User: Which surface does this minibinder cover on its target, a STAS domain-containing protein from Maritimibacter?

Target: MIDHTYLRDFGVHHLRVRDPFSLDEFRALLSGGAPFDDVDIPPLKTIIIDLRGVDLSGLTDAEMRRHAMFKSTVDKSITNVNCAYLVDSVEAQAKVRLALVYSALSDVTSEAKTLVSERPDEVESWVSGLMPETPPGLLDQLEALKDGSARKQV

Starting binder: GPIKKAIGLLETLIERGLTKEEKDEFYAAIAKLITKKRNARKNLFQYVEDKLRIAGFSEKAIQDVINEMYELLDEIVNS

Expert: A mostly helical patch, where the target's Val90, Ala94, Leu98, Val101 and Leu105 lie among charged residues such as Arg97 and Asp107. All structures and binding effects here are computed predictions, not measurements. Each variant alters the current lead, initially the starting binder.

User: Do Asn39→Asp and Tyr47→Gly improve the fit?

Expert: No, predicted binding worsens greatly, and the complex cannot be placed reliably. In binder helix 3, Asn39 only grazes the target, while Tyr47 rests on its Ala94 and Leu98. Glycine removes that ring and favors helices poorly, making it the likelier cause.

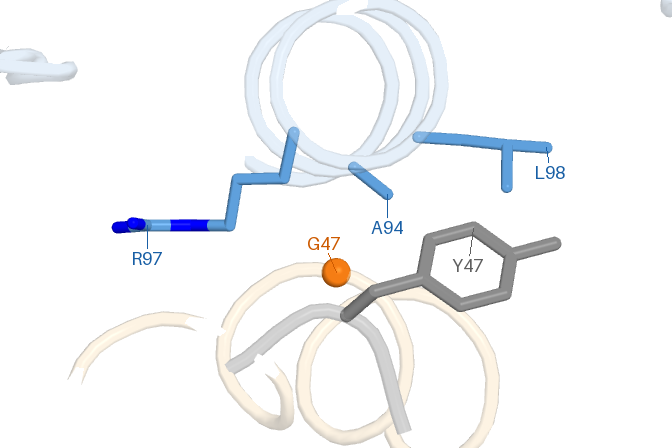
Tyr47→Gly overlaid on the lead's pose by target Ala94, Arg97 and Leu98, with the old side chain gray, the new orange and target residues blue. Only one of the repeated predictions is pictured each time, with dashes for its possible hydrogen bonds; only those that persist from model to model count as bonds in the text.

User: Do Asn43→Gln and Leu44→Asn make it stick better?

Expert: No, predicted binding is much worse, with no dependable pose. Asn43 lies against target Arg97 and Leu100, and Leu44 brushes Val101. Replacing leucine with a polar residue may destabilize helix 3.

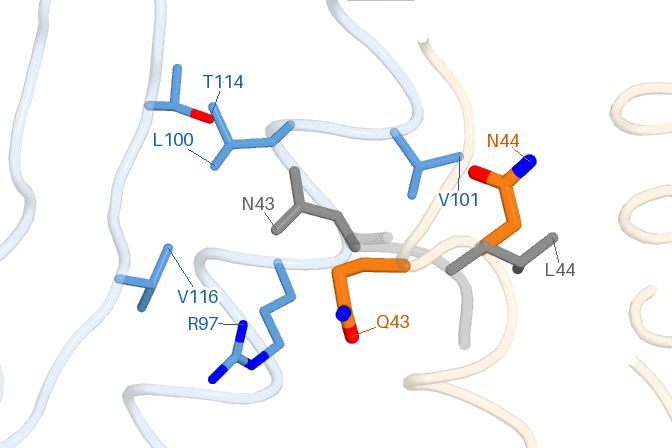
Asn43→Gln and Leu44→Asn overlaid near target Arg97, Leu100 and Val101.

User: What do Lys36→Leu and Lys37→Trp do to affinity?

Expert: They lower predicted affinity sharply and leave the pose uncertain. Both helix 3 lysines touch target Leu105, and Lys37 also meets Ala104 and forms a salt bridge with Asp107, which tryptophan cannot make.

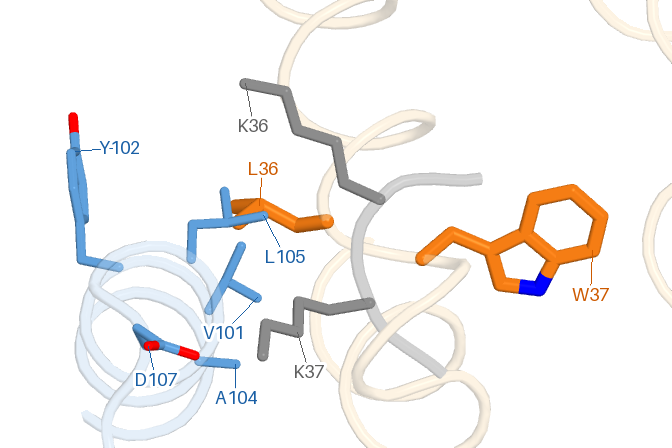
Lys36→Leu and Lys37→Trp overlaid near target Ala104, Leu105 and Asp107.

User: Does binding rise after Lys37→Ser and Asn43→Lys?

Expert: No, it is predicted to fall steeply, without a reliable pose. Serine gives up the charge pairing with target Asp107, and Lys43 could be repelled by target Arg97. Either might be responsible.

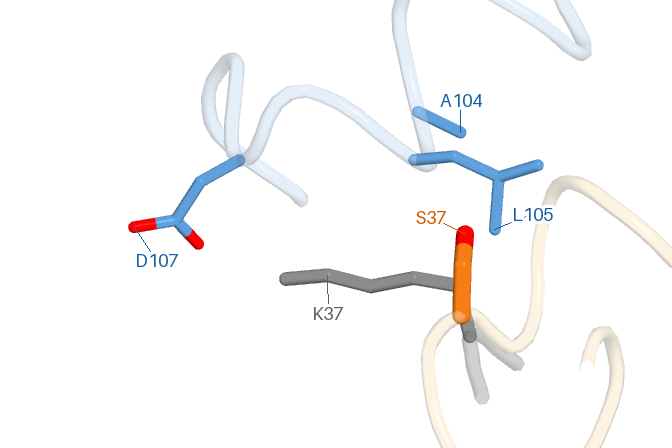
Lys37→Ser overlaid near target Ala104, Leu105 and Asp107.

User: What's the verdict on Lys4→Ala and Arg53→Ile?

Expert: Favorable: predicted binding improves, and this becomes the current lead. Neither position, in helices 1 and 3 respectively, touches the target consistently before or after, and binder Leu33 loses contact with target Leu105. The contacts don't explain the gain.

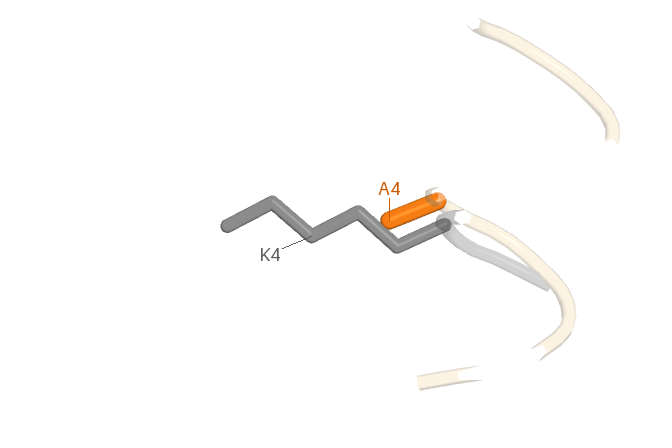
Lys4→Ala, with no target residue close enough to draw.

User: Do Arg41→Phe, Asn43→Tyr and Phe45→Gly leave the target bound more firmly?

Expert: Yes, more firmly by prediction, so all three carry forward. Positions 41 and 45 in helix 3 stay off the interface. Where Asn43 met target Arg97 and Leu100, tyrosine covers Leu100, Val101 and Ala104, and binder Leu33 and Ala40 now reach Leu105. A ring plausibly suits this nonpolar patch, though its effect isn't isolated.

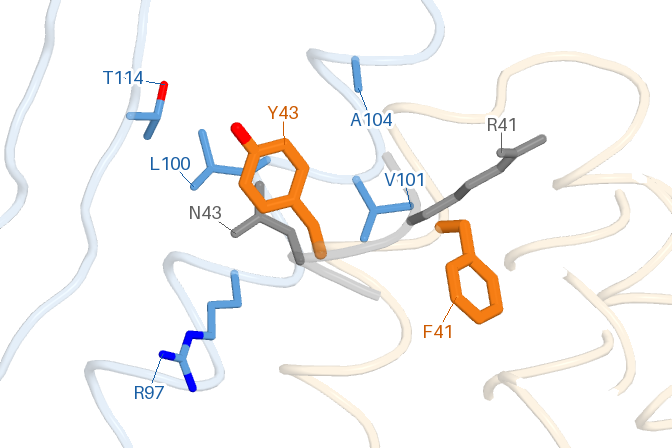
Asn43→Tyr and Arg41→Phe with target Leu100, Val101 and Ala104.

User: Is complementarity better with Val48→Leu and Val65→Ile?

Expert: No, modelled binding worsens markedly. These positions in helices 3 and 4 make no lasting target contact in either form, yet binder Lys37 leaves target Ala104 and binder Gln46 loses its hydrogen bond to Arg97. Added bulk may shift the binder's helices.

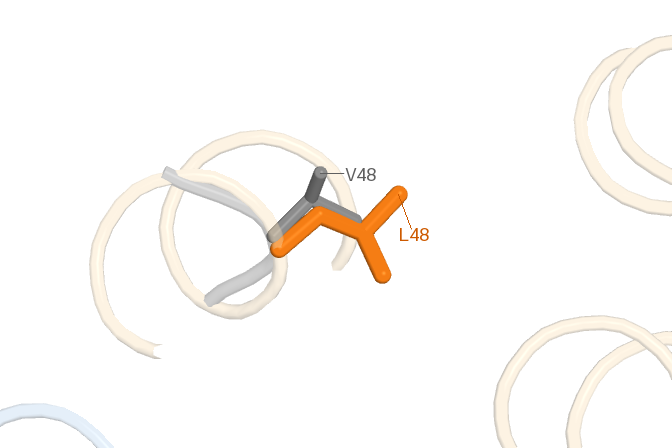
Val48→Leu, with no target residue within drawing range.

User: Would Ile3→Leu, Ala40→Arg and Asp50→Phe help it stick?

Expert: No, predicted binding is far worse, and the placement is unreliable. Ile3 in helix 1 touches target Val101, Tyr102 and Leu105. Arginine at 40 may crowd Leu105. Asp50 in helix 3 hydrogen-bonds to target Gln93 and forms a salt bridge with Arg97, and phenylalanine's side chain can do neither.

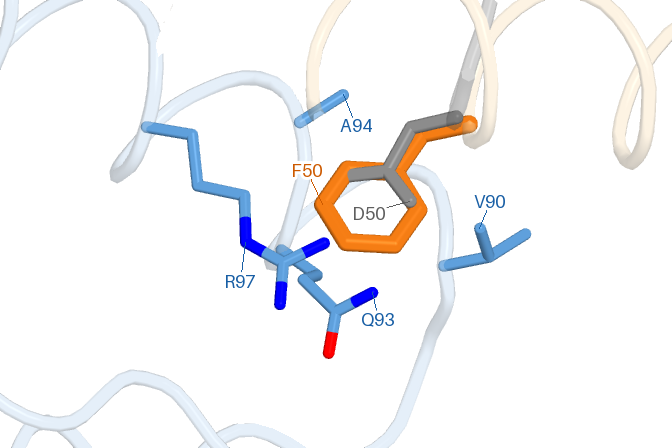
Asp50→Phe overlaid near target Val90, Gln93, Ala94 and Arg97.

User: How do Ile7→Asn and Leu33→Ala affect affinity?

Expert: They lower it greatly in the prediction. In helix 1, Ile7 sits against target Leu98, whereas asparagine merely grazes Asp61. Shortening loop residue 33 leaves little contact with Leu105, and binder Lys37 loses Ala104. Less hydrophobic burial is a plausible cause.

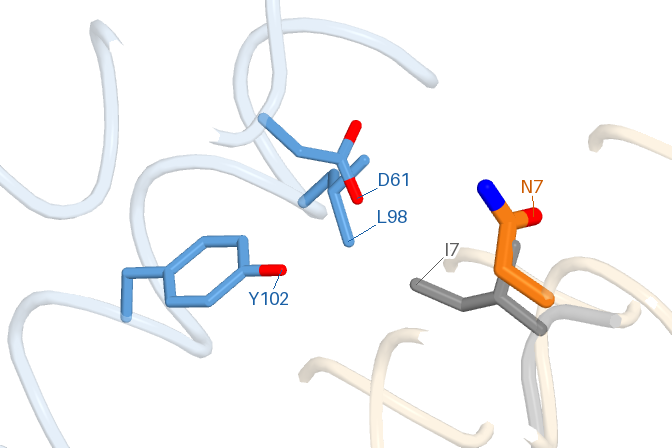
Ile7→Asn near target Asp61, Leu98 and Tyr102.

User: Does binding go up with Gln46→Tyr and Asp50→Tyr?

Expert: No, computed binding falls a long way. Both tyrosines lie against target Arg97, but the hydrogen bond from 46 and the salt bridge from 50 are gone. Tyr50 still bonds to Gln93 but leaves Val90, and binder Lys37 slips off Ala104. Arg97 seems to need its polar partners.

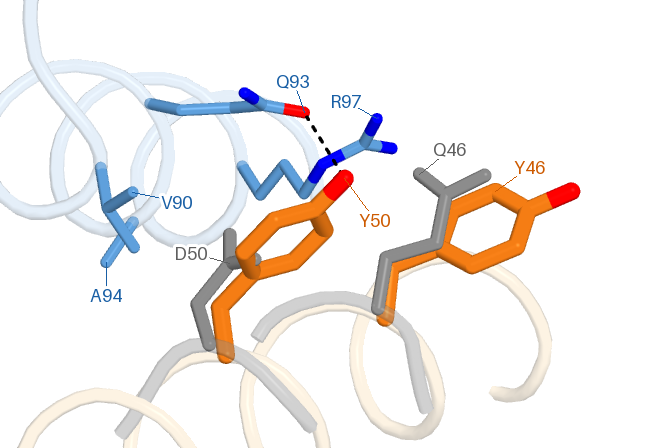
Gln46→Tyr and Asp50→Tyr with target Gln93, Ala94 and Arg97.

User: And the verdict on Ile7→Lys with Asp24→Glu?

Expert: Unfavorable, with much weaker predicted binding. Lys7 keeps contact with target Leu98 and adds a salt bridge to Asp61, while position 24 in helix 2 stays off the interface. The ion pair may not repay putting charge where isoleucine sat.

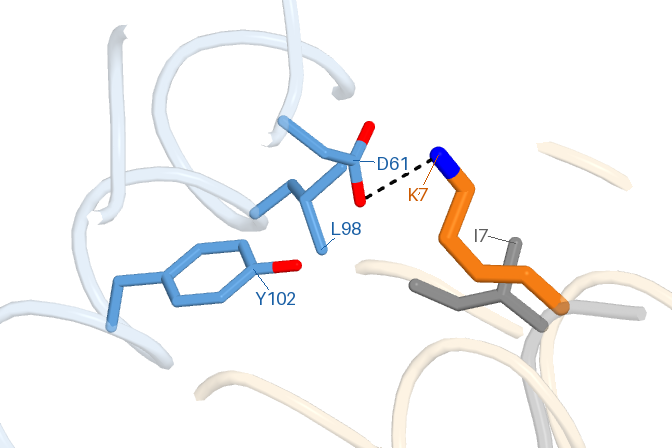
Ile7→Lys with target Asp61, Leu98 and Tyr102.

User: Is the target held more firmly with Gln46→Glu and Ile54→Tyr?

Expert: No, far less firmly by prediction, and the pose is doubtful. Glutamate could in principle pair with target Arg97, Gln46's partner. Ile54 in helix 3 fits against target Val90 and Glu91, where tyrosine may be too large.

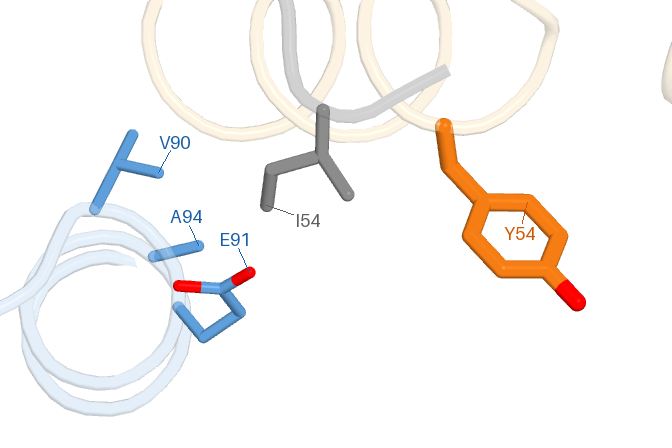
Ile54→Tyr overlaid near target Val90, Glu91 and Ala94.

User: Do Tyr43→His and Leu73→Val give a better fit?

Expert: No, predicted binding worsens considerably. His43 keeps target Leu100 and Val101 but trades Ala104 for Thr114. Binder Lys37 also loses Ala104, and Gln46 its hydrogen bond to Arg97. The smaller, more polar ring may cover the patch poorly, or position 73, off the interface in helix 4, may affect the fold.

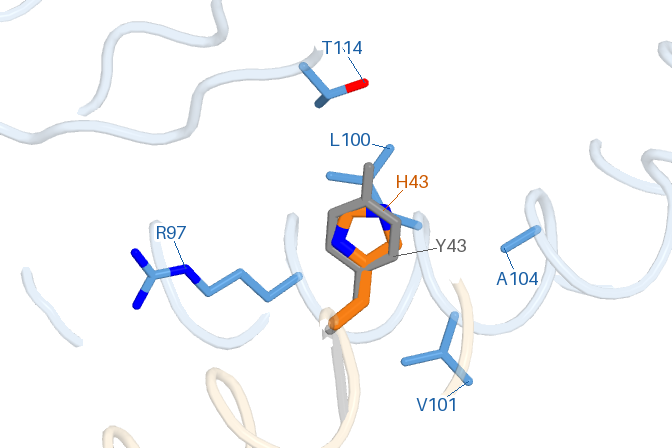
Tyr43→His with target Leu100, Val101, Ala104 and Thr114.

User: Does it stick better with Ala40→Ile and Ile54→Phe?

Expert: No, expected binding is much worse, with no trustworthy pose. Both enlarge side chains already touching the target, 40 at Leu105 and 54 at Val90 and Glu91. Together with the earlier Arg40 and Tyr54 variants, this suggests limited room at one or both.

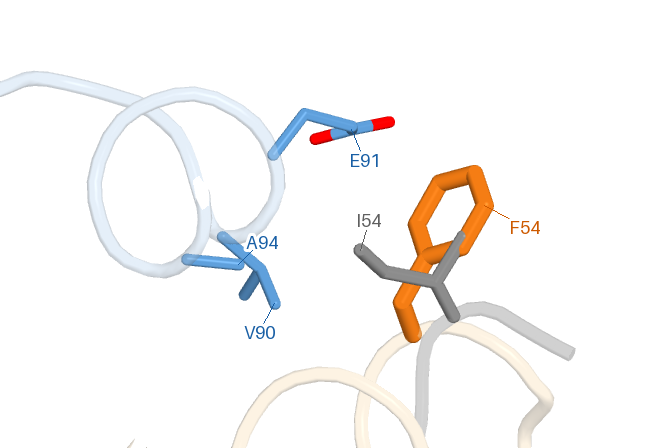
Ile54→Phe near target Val90, Glu91 and Ala94.

User: What happens to affinity with Ile3→Phe and Asp50→Glu?

Expert: Predicted affinity drops sharply. Phe3 adds target Leu98 to its contacts. Glu50 keeps the Arg97 salt bridge but hydrogen-bonds to the Ala94 backbone instead of Gln93. Binder Ile7, Leu33 and Lys37 lose Leu98, Leu105 and Ala104 respectively, so the larger residues may push their neighbors away.

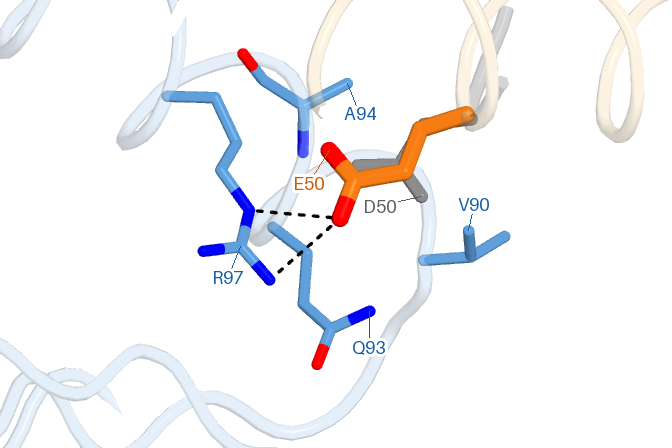
Asp50→Glu with target Gln93, Ala94 and Arg97.

User: Does binding rise after Phe57→Asp and Ile66→Arg?

Expert: Yes, predicted binding rises greatly, and both changes are kept. Neither loop position 57 nor position 66 in helix 4 touches the target steadily before or after, but the pose shifts. Binder Ile53 reaches target Val90 and binder Leu72 reaches Leu98, while Ile3 leaves Val101, Tyr102 and Leu105. Binder Glu68 also approaches the like-charged target Asp61. The benefit is presumably indirect, through how the helices sit.

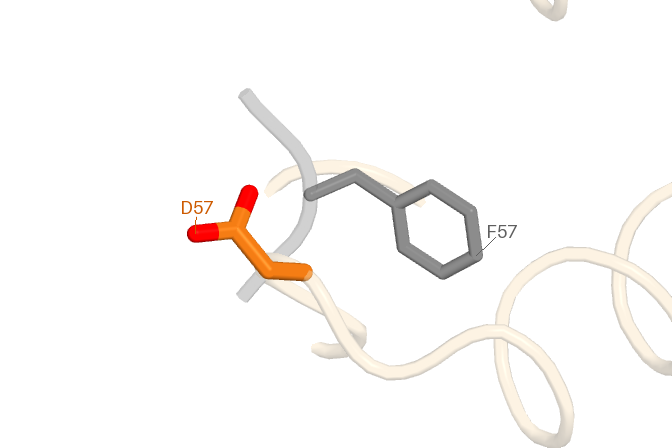
Phe57→Asp, with no target residue near enough to show.

User: Which design is best overall?

Expert: That variant, which has a confidently modelled interface and far better predicted binding than the start. It carries Lys4→Ala, Arg41→Phe, Asn43→Tyr, Phe45→Gly, Arg53→Ile, Phe57→Asp and Ile66→Arg.

Final binder: GPIAKAIGLLETLIERGLTKEEKDEFYAAIAKLITKKRNAFKYLGQYVEDKLIIAGDSEKAIQDVRNEMYELLDEIVNS

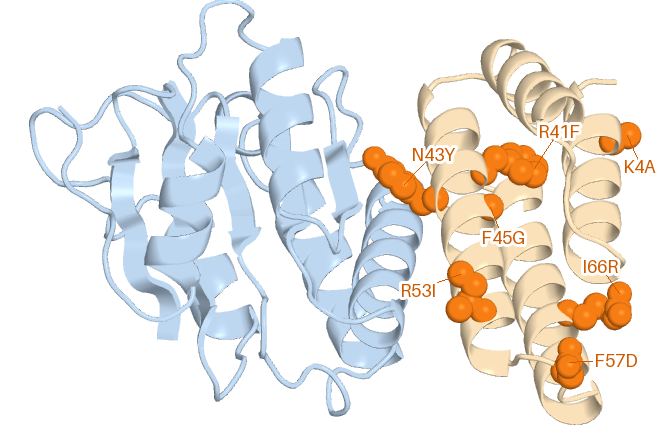
The final complex, with the target pale blue, the binder pale orange and side chains that differ from the start as orange spheres.

User: What does this target want from a binder?

Expert: The predictions favor an interface carried by helix 3. Aromatic Tyr43 covers target Leu100 and Val101, and Tyr47 covers Ala94 and Leu98. A short acid, Asp50, pairs with target Arg97 and Gln93, with polar Gln46 alongside. Aliphatic Ile53 and Ile54 meet target Val90, and Lys36 lies against Leu105. From helix 4, hydrophobic Leu72 touches target Leu98 and Tyr102, while acidic Glu75 pairs with Arg65.

They disfavor variants that strip the ring from binder position 47, put aromatics at 46, 50 or 54, enlarge 40, make 7 polar or remove the charge at 37. Because changes always come in groups, each single-position preference is an inference. Positions off the interface deserve care too, since changes there accompany both large predicted gains and large losses.